Client: What is the target?

Consultant: It is SycN, a type III secretion chaperone from Pseudomonas.

Client: The sequence I have for it is: MRWVDEALVQFCQSQGVSVSAPVADLIQLEFQAWTLHLERHARSLTLWVALELPWHMHYQALNRALALTYSRTGPGLPLRCGWVRDNGLLLFITLGERRVTVPVLEEARRTLSRAREAVLAP

My starting nanobody, numbered sequentially along the chain like the target, is: QVQLQESGGGLVQAGGSLRLSCKASGITLSDYMTTWYRQAPGKERELVALILDSGTTNTVDSVKGRFTISRDNVQNTVYLEMNNLKPEDTAVYYCNANYFPPFRDYWGQGTQVTVSS

Here is the predicted structure of the unmutated complex.
């Protein structure tokens, strides 16, 4: 949908990144300590962050990630855990295309940023 | 085509046991993170347990010690062994497999577990 493209272009611009239409299926926004991935599918968009962890921290991170994603509760965005081959833990939020708006994208970014910090805390 | 098929649900008395199965076709579960979720009537779907491609497992606190997740790579099946069942465990149980990149997110149809007092 073109309005999803428009929301993605506006969101990326708000983060200081210019993206041209047609928008690619994978967008990577690099922040100081992490990269936000936006991956587009037919009727949804998945925002995700990989938790590039030393192997010895994977069990603790997994426990913390489970606690954050244990229950899909209230009006919050649906935060979930995912996995990259070879022991890569990640956090993600999938939005149906009707929910892809700039305010929701910003909420998803903040949710992923906070969740990442919580999982990685000393 | 990818398909996850849950089975093994049913009616059981409190204190009883059930083993759920999630048999996959079209993917090899040992390449995926496989997760059991459950959804009780009127409630949000909640994560119960997961098993990683490596075989590492984790379970949520509310079922720790009672539920065990495992995988049989030959049968391409993930199990949830549920012991000492309680009425609050009553729910539809769903199998999920996910993988990145690219994002792959597969769900089964669910199997009903009912625990009577």

What is the site like?

Consultant: It spans target strands bearing E39, W48, R80 to V84, L90 and F92, and a helical surface running from W55 to Y70. Every structure and outcome here is computed, with no affinity measured. Each round is compared with the incumbent, the best design so far.

Client: What happens with D105S in the binder's CDR3?

Consultant: It is predicted to weaken binding sharply. D105 forms a salt bridge with target R80, and the serine variant has no reliable pose. A small, neutral side chain probably cannot replace that charge pairing.

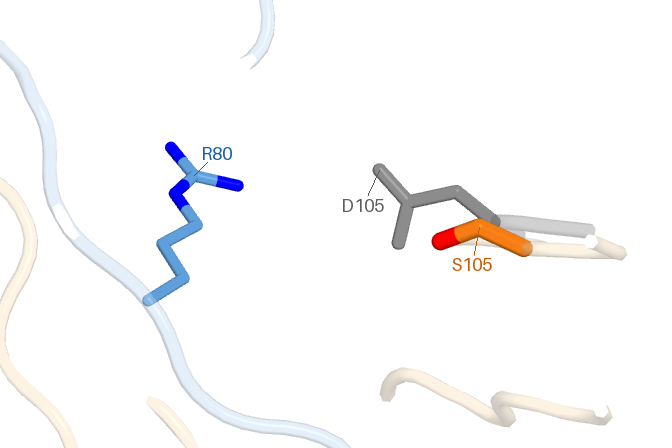
D105S beside target R80, with the old side chain gray, the new one orange and target residues blue. Only one of the repeated predictions is pictured each time, with dashes for its possible hydrogen bonds; a bond that most other predictions lack is treated as absent in the text.

Client: And Y99T with F100R, also in CDR3?

Consultant: Predicted binding is much weaker. Y99 rests against and hydrogen-bonds to target R85, while F100 lies on a largely hydrophobic patch including W48, L90 and F92. The variant cannot be placed with confidence. Arginine seems ill suited to that patch, but either mutation could be responsible.

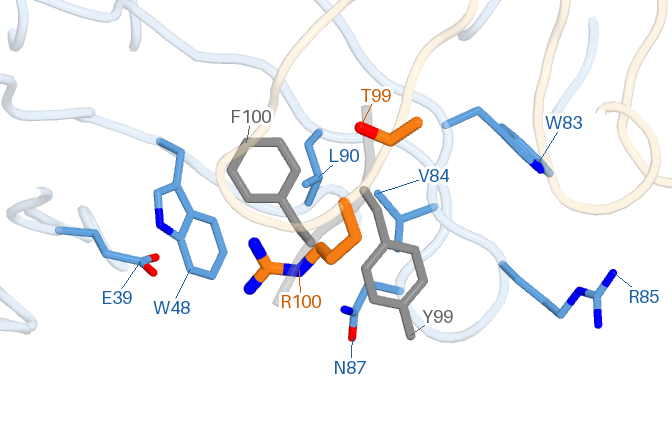
Y99T and F100R with target W48, W83, R85 and L90.

Client: What about L52F in CDR2?

Consultant: The prediction is weaker binding. Leucine touches target W83, and phenylalanine adds W55, L62 and L89, while binder L50 loses L62. The ring may crowd its neighbor, though the contacts do not clearly explain the decline.

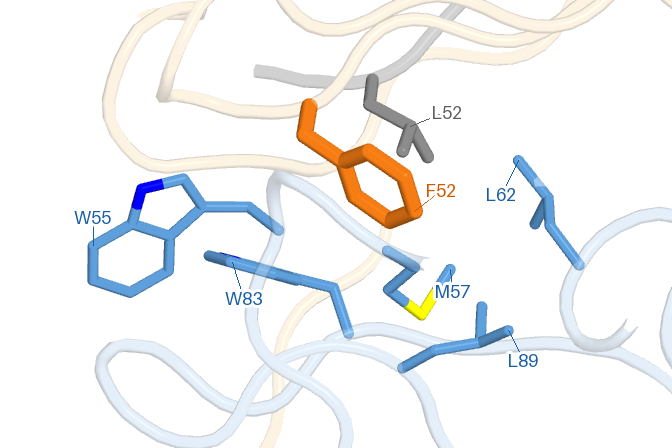
L52F among target W55, L62, W83 and L89.

Client: How does N58Y in CDR2 fare with F100Y?

Consultant: Together they are expected to weaken binding. Y58 still touches target L66, but gives up asparagine's hydrogen bond to N63 and its contact with L62. Y100 keeps W48 and L90 and gains V84 and a backbone bond to R85, but leaves T46, G82 and F92. Either set of losses could matter.

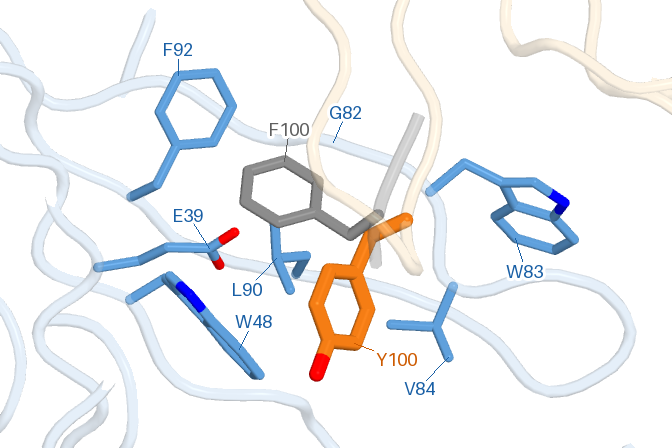
F100Y with target W48, V84, L90 and F92.

Client: What do D31S and M33F do in CDR1?

Consultant: They leave predicted binding about the same, so the incumbent stays. Residue 31 only grazes target R85 in either form, and F33 covers C81, G82 and W83 as methionine does. That surface appears to accept either hydrophobic side chain.

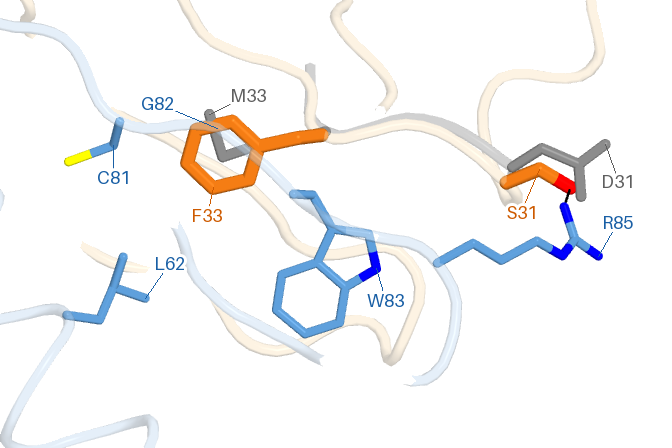
D31S and M33F near target C81, G82, W83 and R85.

Client: And P102R in CDR3?

Consultant: It is predicted to weaken binding. Proline only brushes target E39, and although arginine could in principle pair with that acid, no dependable pose emerges. Proline's rigidity may help shape the loop.

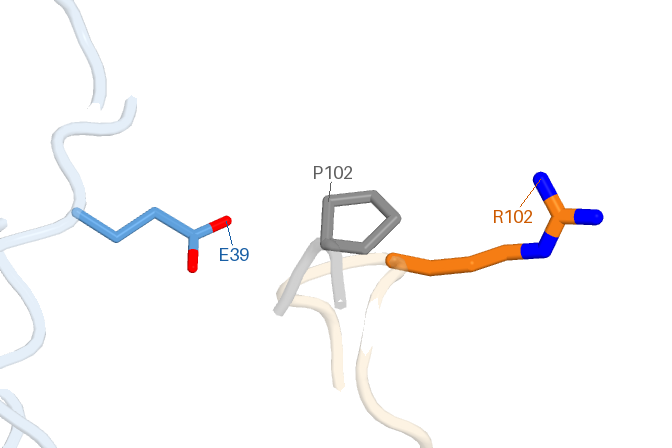
P102R near target E39, with the variant overlaid on the earlier pose.

Client: What about F100S?

Consultant: Modelled binding weakens. Serine keeps the backbone hydrogen bond with target W83 and touches G82, but loses T46, W48, L90 and F92. As the only mutation, it suggests that the ring's hydrophobic packing matters beyond the backbone bond.

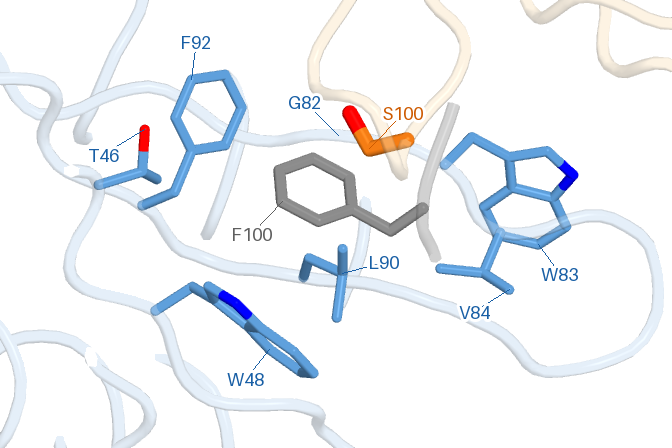
F100S with target T46, W48, W83, L90 and F92.

Client: And F103V, further along CDR3?

Consultant: This is predicted to strengthen binding, and it becomes the incumbent. Valine keeps the backbone hydrogen bond to target E39 and the contacts with H41 and T46, trading F92 for packing against E39. A compact side chain may fit this partly polar spot more easily, though the contacts give no clear reason.

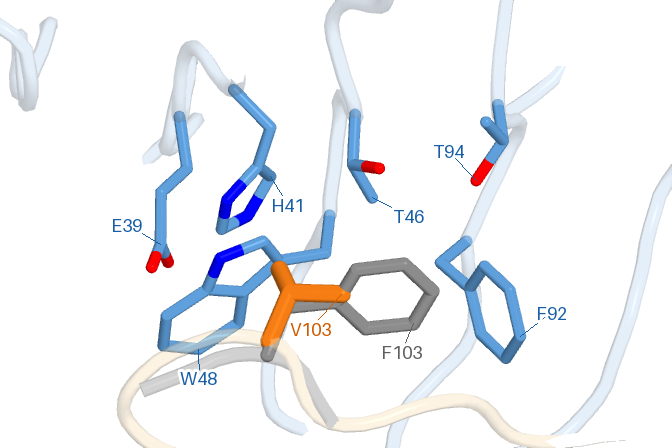
F103V beside target E39, H41, T46 and F92.

Client: What comes of L50Y in CDR2 with V103P?

Consultant: The pair is expected to weaken binding. Y50 keeps leucine's contacts with target L62 and L66 and adds a hydrogen bond to N63. Proline has no backbone NH to donate, and it loses the E39 bond while reaching W48, L90 and F92. Binder N58 also leaves L66. The two mutations' effects cannot be separated.

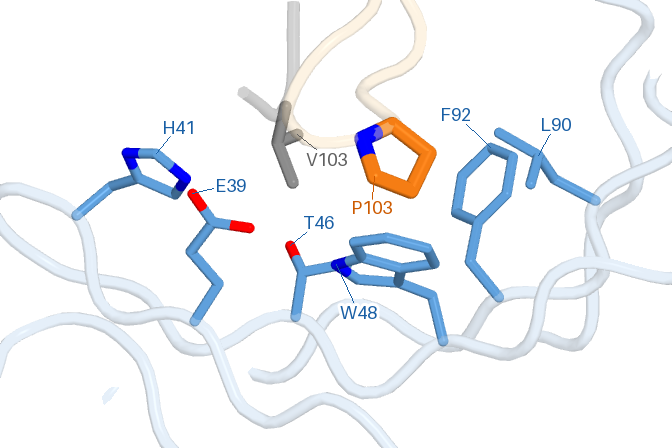
V103P with target E39, T46, W48, L90 and F92.

Client: How about N58R with N98Q in CDR3?

Consultant: Predicted binding weakens greatly. R58 retains the hydrogen bond to target N63 and touches L66, but loses L62. N98 hydrogen-bonds to the backbone of C81 and W83, whereas the longer glutamine only rests on F92. Losing those bonds while leaving a polar group by an aromatic ring may be costly, though R58 could contribute.

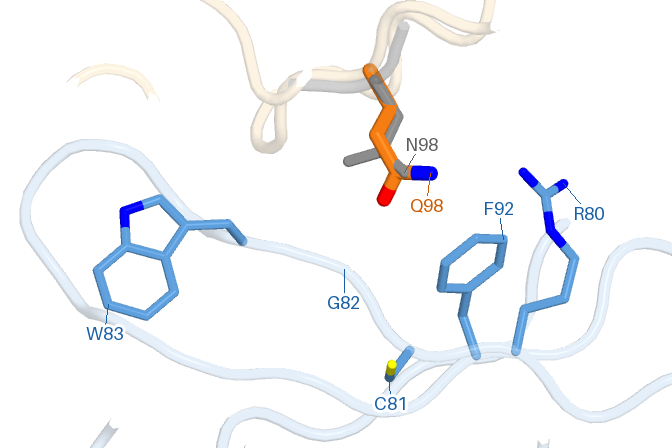
N98Q with target C81, W83 and F92.

Client: And M33F with D105F?

Consultant: That is predicted to weaken binding severely, and the pose becomes uncertain. M33's packing on target C81 to W83 and D105's salt bridge with R80 can no longer be confirmed. Since M33F was tolerated alongside D31S, and D105S alone was damaging, the missing acid is the likelier cause.

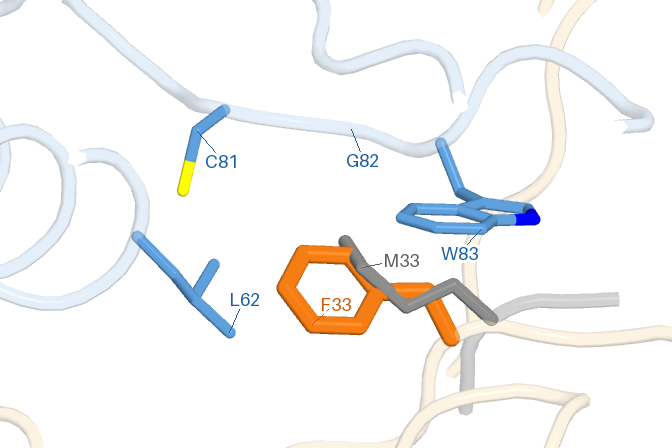
M33F near target L62, C81, G82 and W83.

Client: What about F100M with V103I?

Consultant: Computed binding is far weaker. M100 keeps target L90 and F92 but loses W48 and the backbone bond with W83. I103 retains most of valine's contacts, including the E39 hydrogen bond. The larger disruption is at 100, perhaps because flexible methionine holds the loop less firmly than a ring, but neither mutation is isolated.

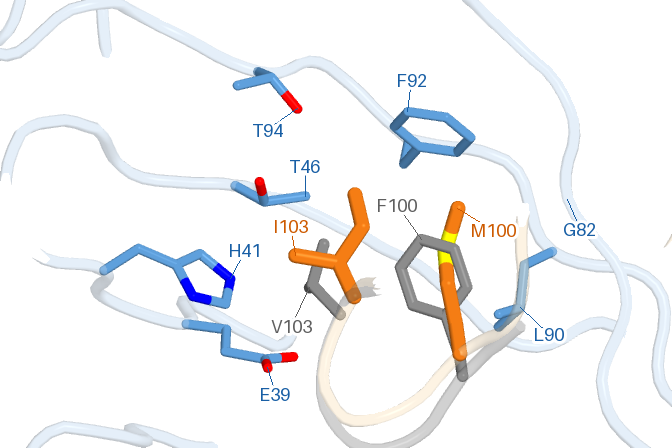
F100M and V103I with target E39, H41, T46, L90 and F92.

Client: How do N98L and V103P fare?

Consultant: They are predicted to strengthen binding, and both enter the incumbent. L98 exchanges the hydrogen bonds to target C81 and W83 for packing on L90 and F92, while P103 leaves E39 for W48 and L90. The pose shifts, bringing binder D53 to target V84 and R85, and F100 onto N87 through L90. Hydrophobic packing plausibly repays the lost bonds. V103P also appeared in a losing pair, so its value may depend on its partner.

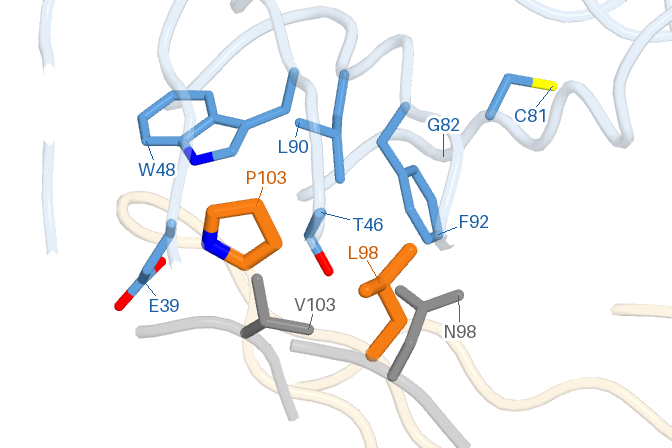
N98L and V103P with target E39, W48, C81, L90 and F92.

Client: And L50Y with R104L in CDR3?

Consultant: Expected binding weakens. Y50 keeps target L66 and adds L62 and a hydrogen bond to N63. L104 gives up arginine's salt bridge with E39 and only skims H41. Tyrosine at 50 has now featured in two losing pairs, so it may be too bulky against the helix, but the lost bridge is also a candidate.

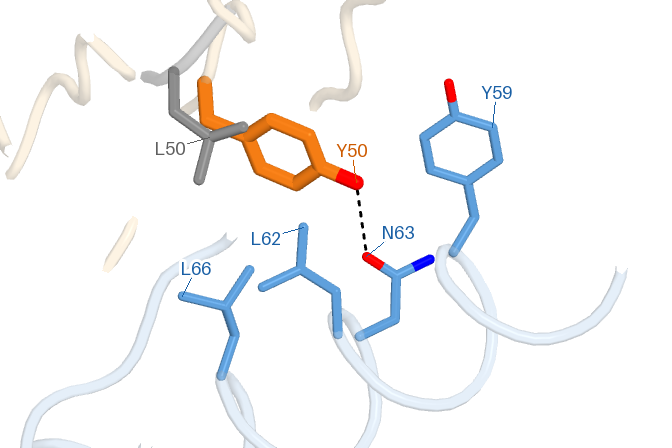
L50Y against target Y59, L62, N63 and L66.

Client: What about Y99V with R104L?

Consultant: Predicted binding is essentially unchanged, and neither mutation is kept. V99 loses tyrosine's contact with target V84, while L104 swaps the E39 bridge for H41 and T94. The pose moves, with the framework gaining contacts on L66 and Y70 as D53 leaves V84 and R85. These changes may cancel.

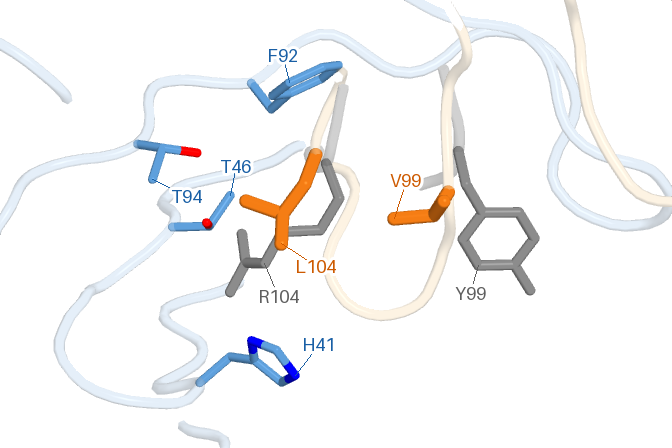
Y99V and R104L with target H41, T46, F92 and T94, the old binder overlaid on the new pose.

Client: And F100Q with P103F?

Consultant: The combination is predicted to weaken binding a great deal. Q100 keeps the backbone bond to target N87, holds L90 and gains W48, but loses the rest of phenylalanine's broad footprint. F103 returns to E39, H41, T46 and F92, and binder L98 loses L90. Both mutations plausibly disturb the hydrophobic cluster.

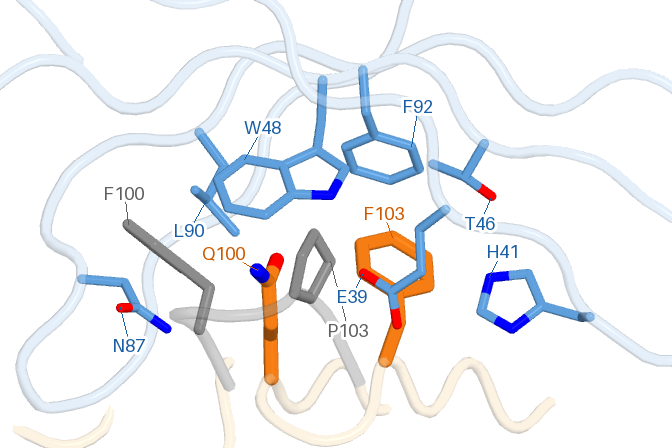
F100Q and P103F with target E39, W48, N87, L90 and F92.

Client: What do S30G in CDR1 and R104L do?

Consultant: They are predicted to strengthen binding and are carried forward. Residue 30 has no lasting target contact before or after, and L104 loses the E39 bridge without a replacement. Framework W107 gains target R80, but that also happened with L50Y and R104L, so the contacts do not explain the gain. The bridge at least appears dispensable.

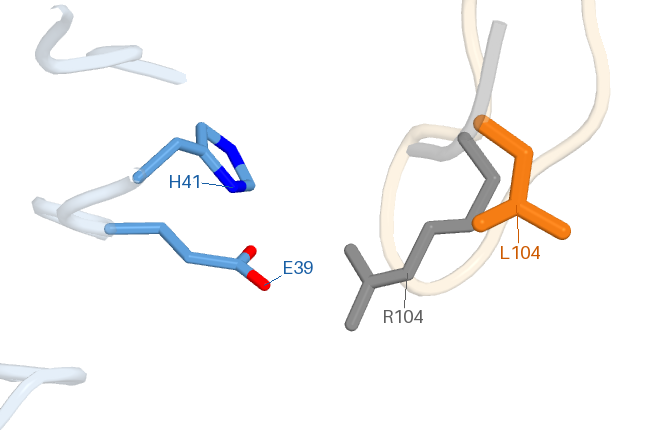
R104L near target E39 and H41.

Client: What about T56F in CDR2?

Consultant: Modelled binding becomes much weaker. Threonine lightly touches target W55 and H58, whereas phenylalanine lies against Y59. Meanwhile binder F100 loses A50 and L89, and W107 loses R80. The ring may nudge the whole nanobody out of its better fit.

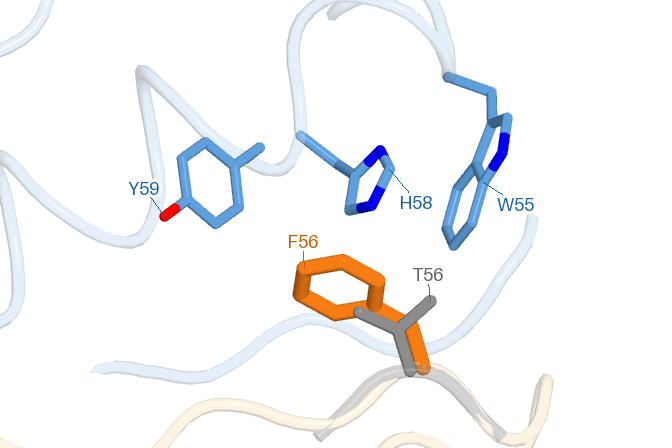
T56F beside target W55, H58 and Y59.

Client: Which design is best overall?

Consultant: The one carrying S30G, N98L, F103P and R104L. It is predicted to bind far more strongly than the start, with a confidently modelled interface. Its sequence is: QVQLQESGGGLVQAGGSLRLSCKASGITLGDYMTTWYRQAPGKERELVALILDSGTTNTVDSVKGRFTISRDNVQNTVYLEMNNLKPEDTAVYYCNALYFPPPLDYWGQGTQVTVSS

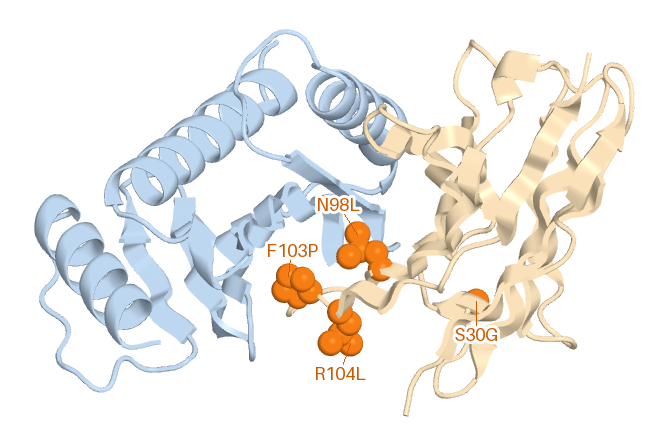
The final complex, with the target pale blue, the binder pale orange and the side chains that differ from the start as orange spheres.

Client: So what does this target want from a binder?

Consultant: The predictions favor a hydrophobic CDR3 cluster over target W48, L90 and F92, with phenylalanine at binder position 100, leucine at 98 and a compact residue at 103, proline when paired with L98. They also favor an acid at 105 facing target R80, and keeping proline at 102. In CDR2, the best model has leucines at 50 and 52 on target L62, L66 and W83, D53 paired with R85, and N58 hydrogen-bonded to N63.

They disfavor replacing F100 or D105, and adding aromatic bulk at 52 or 56, and perhaps at 50. A salt bridge to target E39 seems optional, and extra contacts alone do not ensure stronger predicted binding.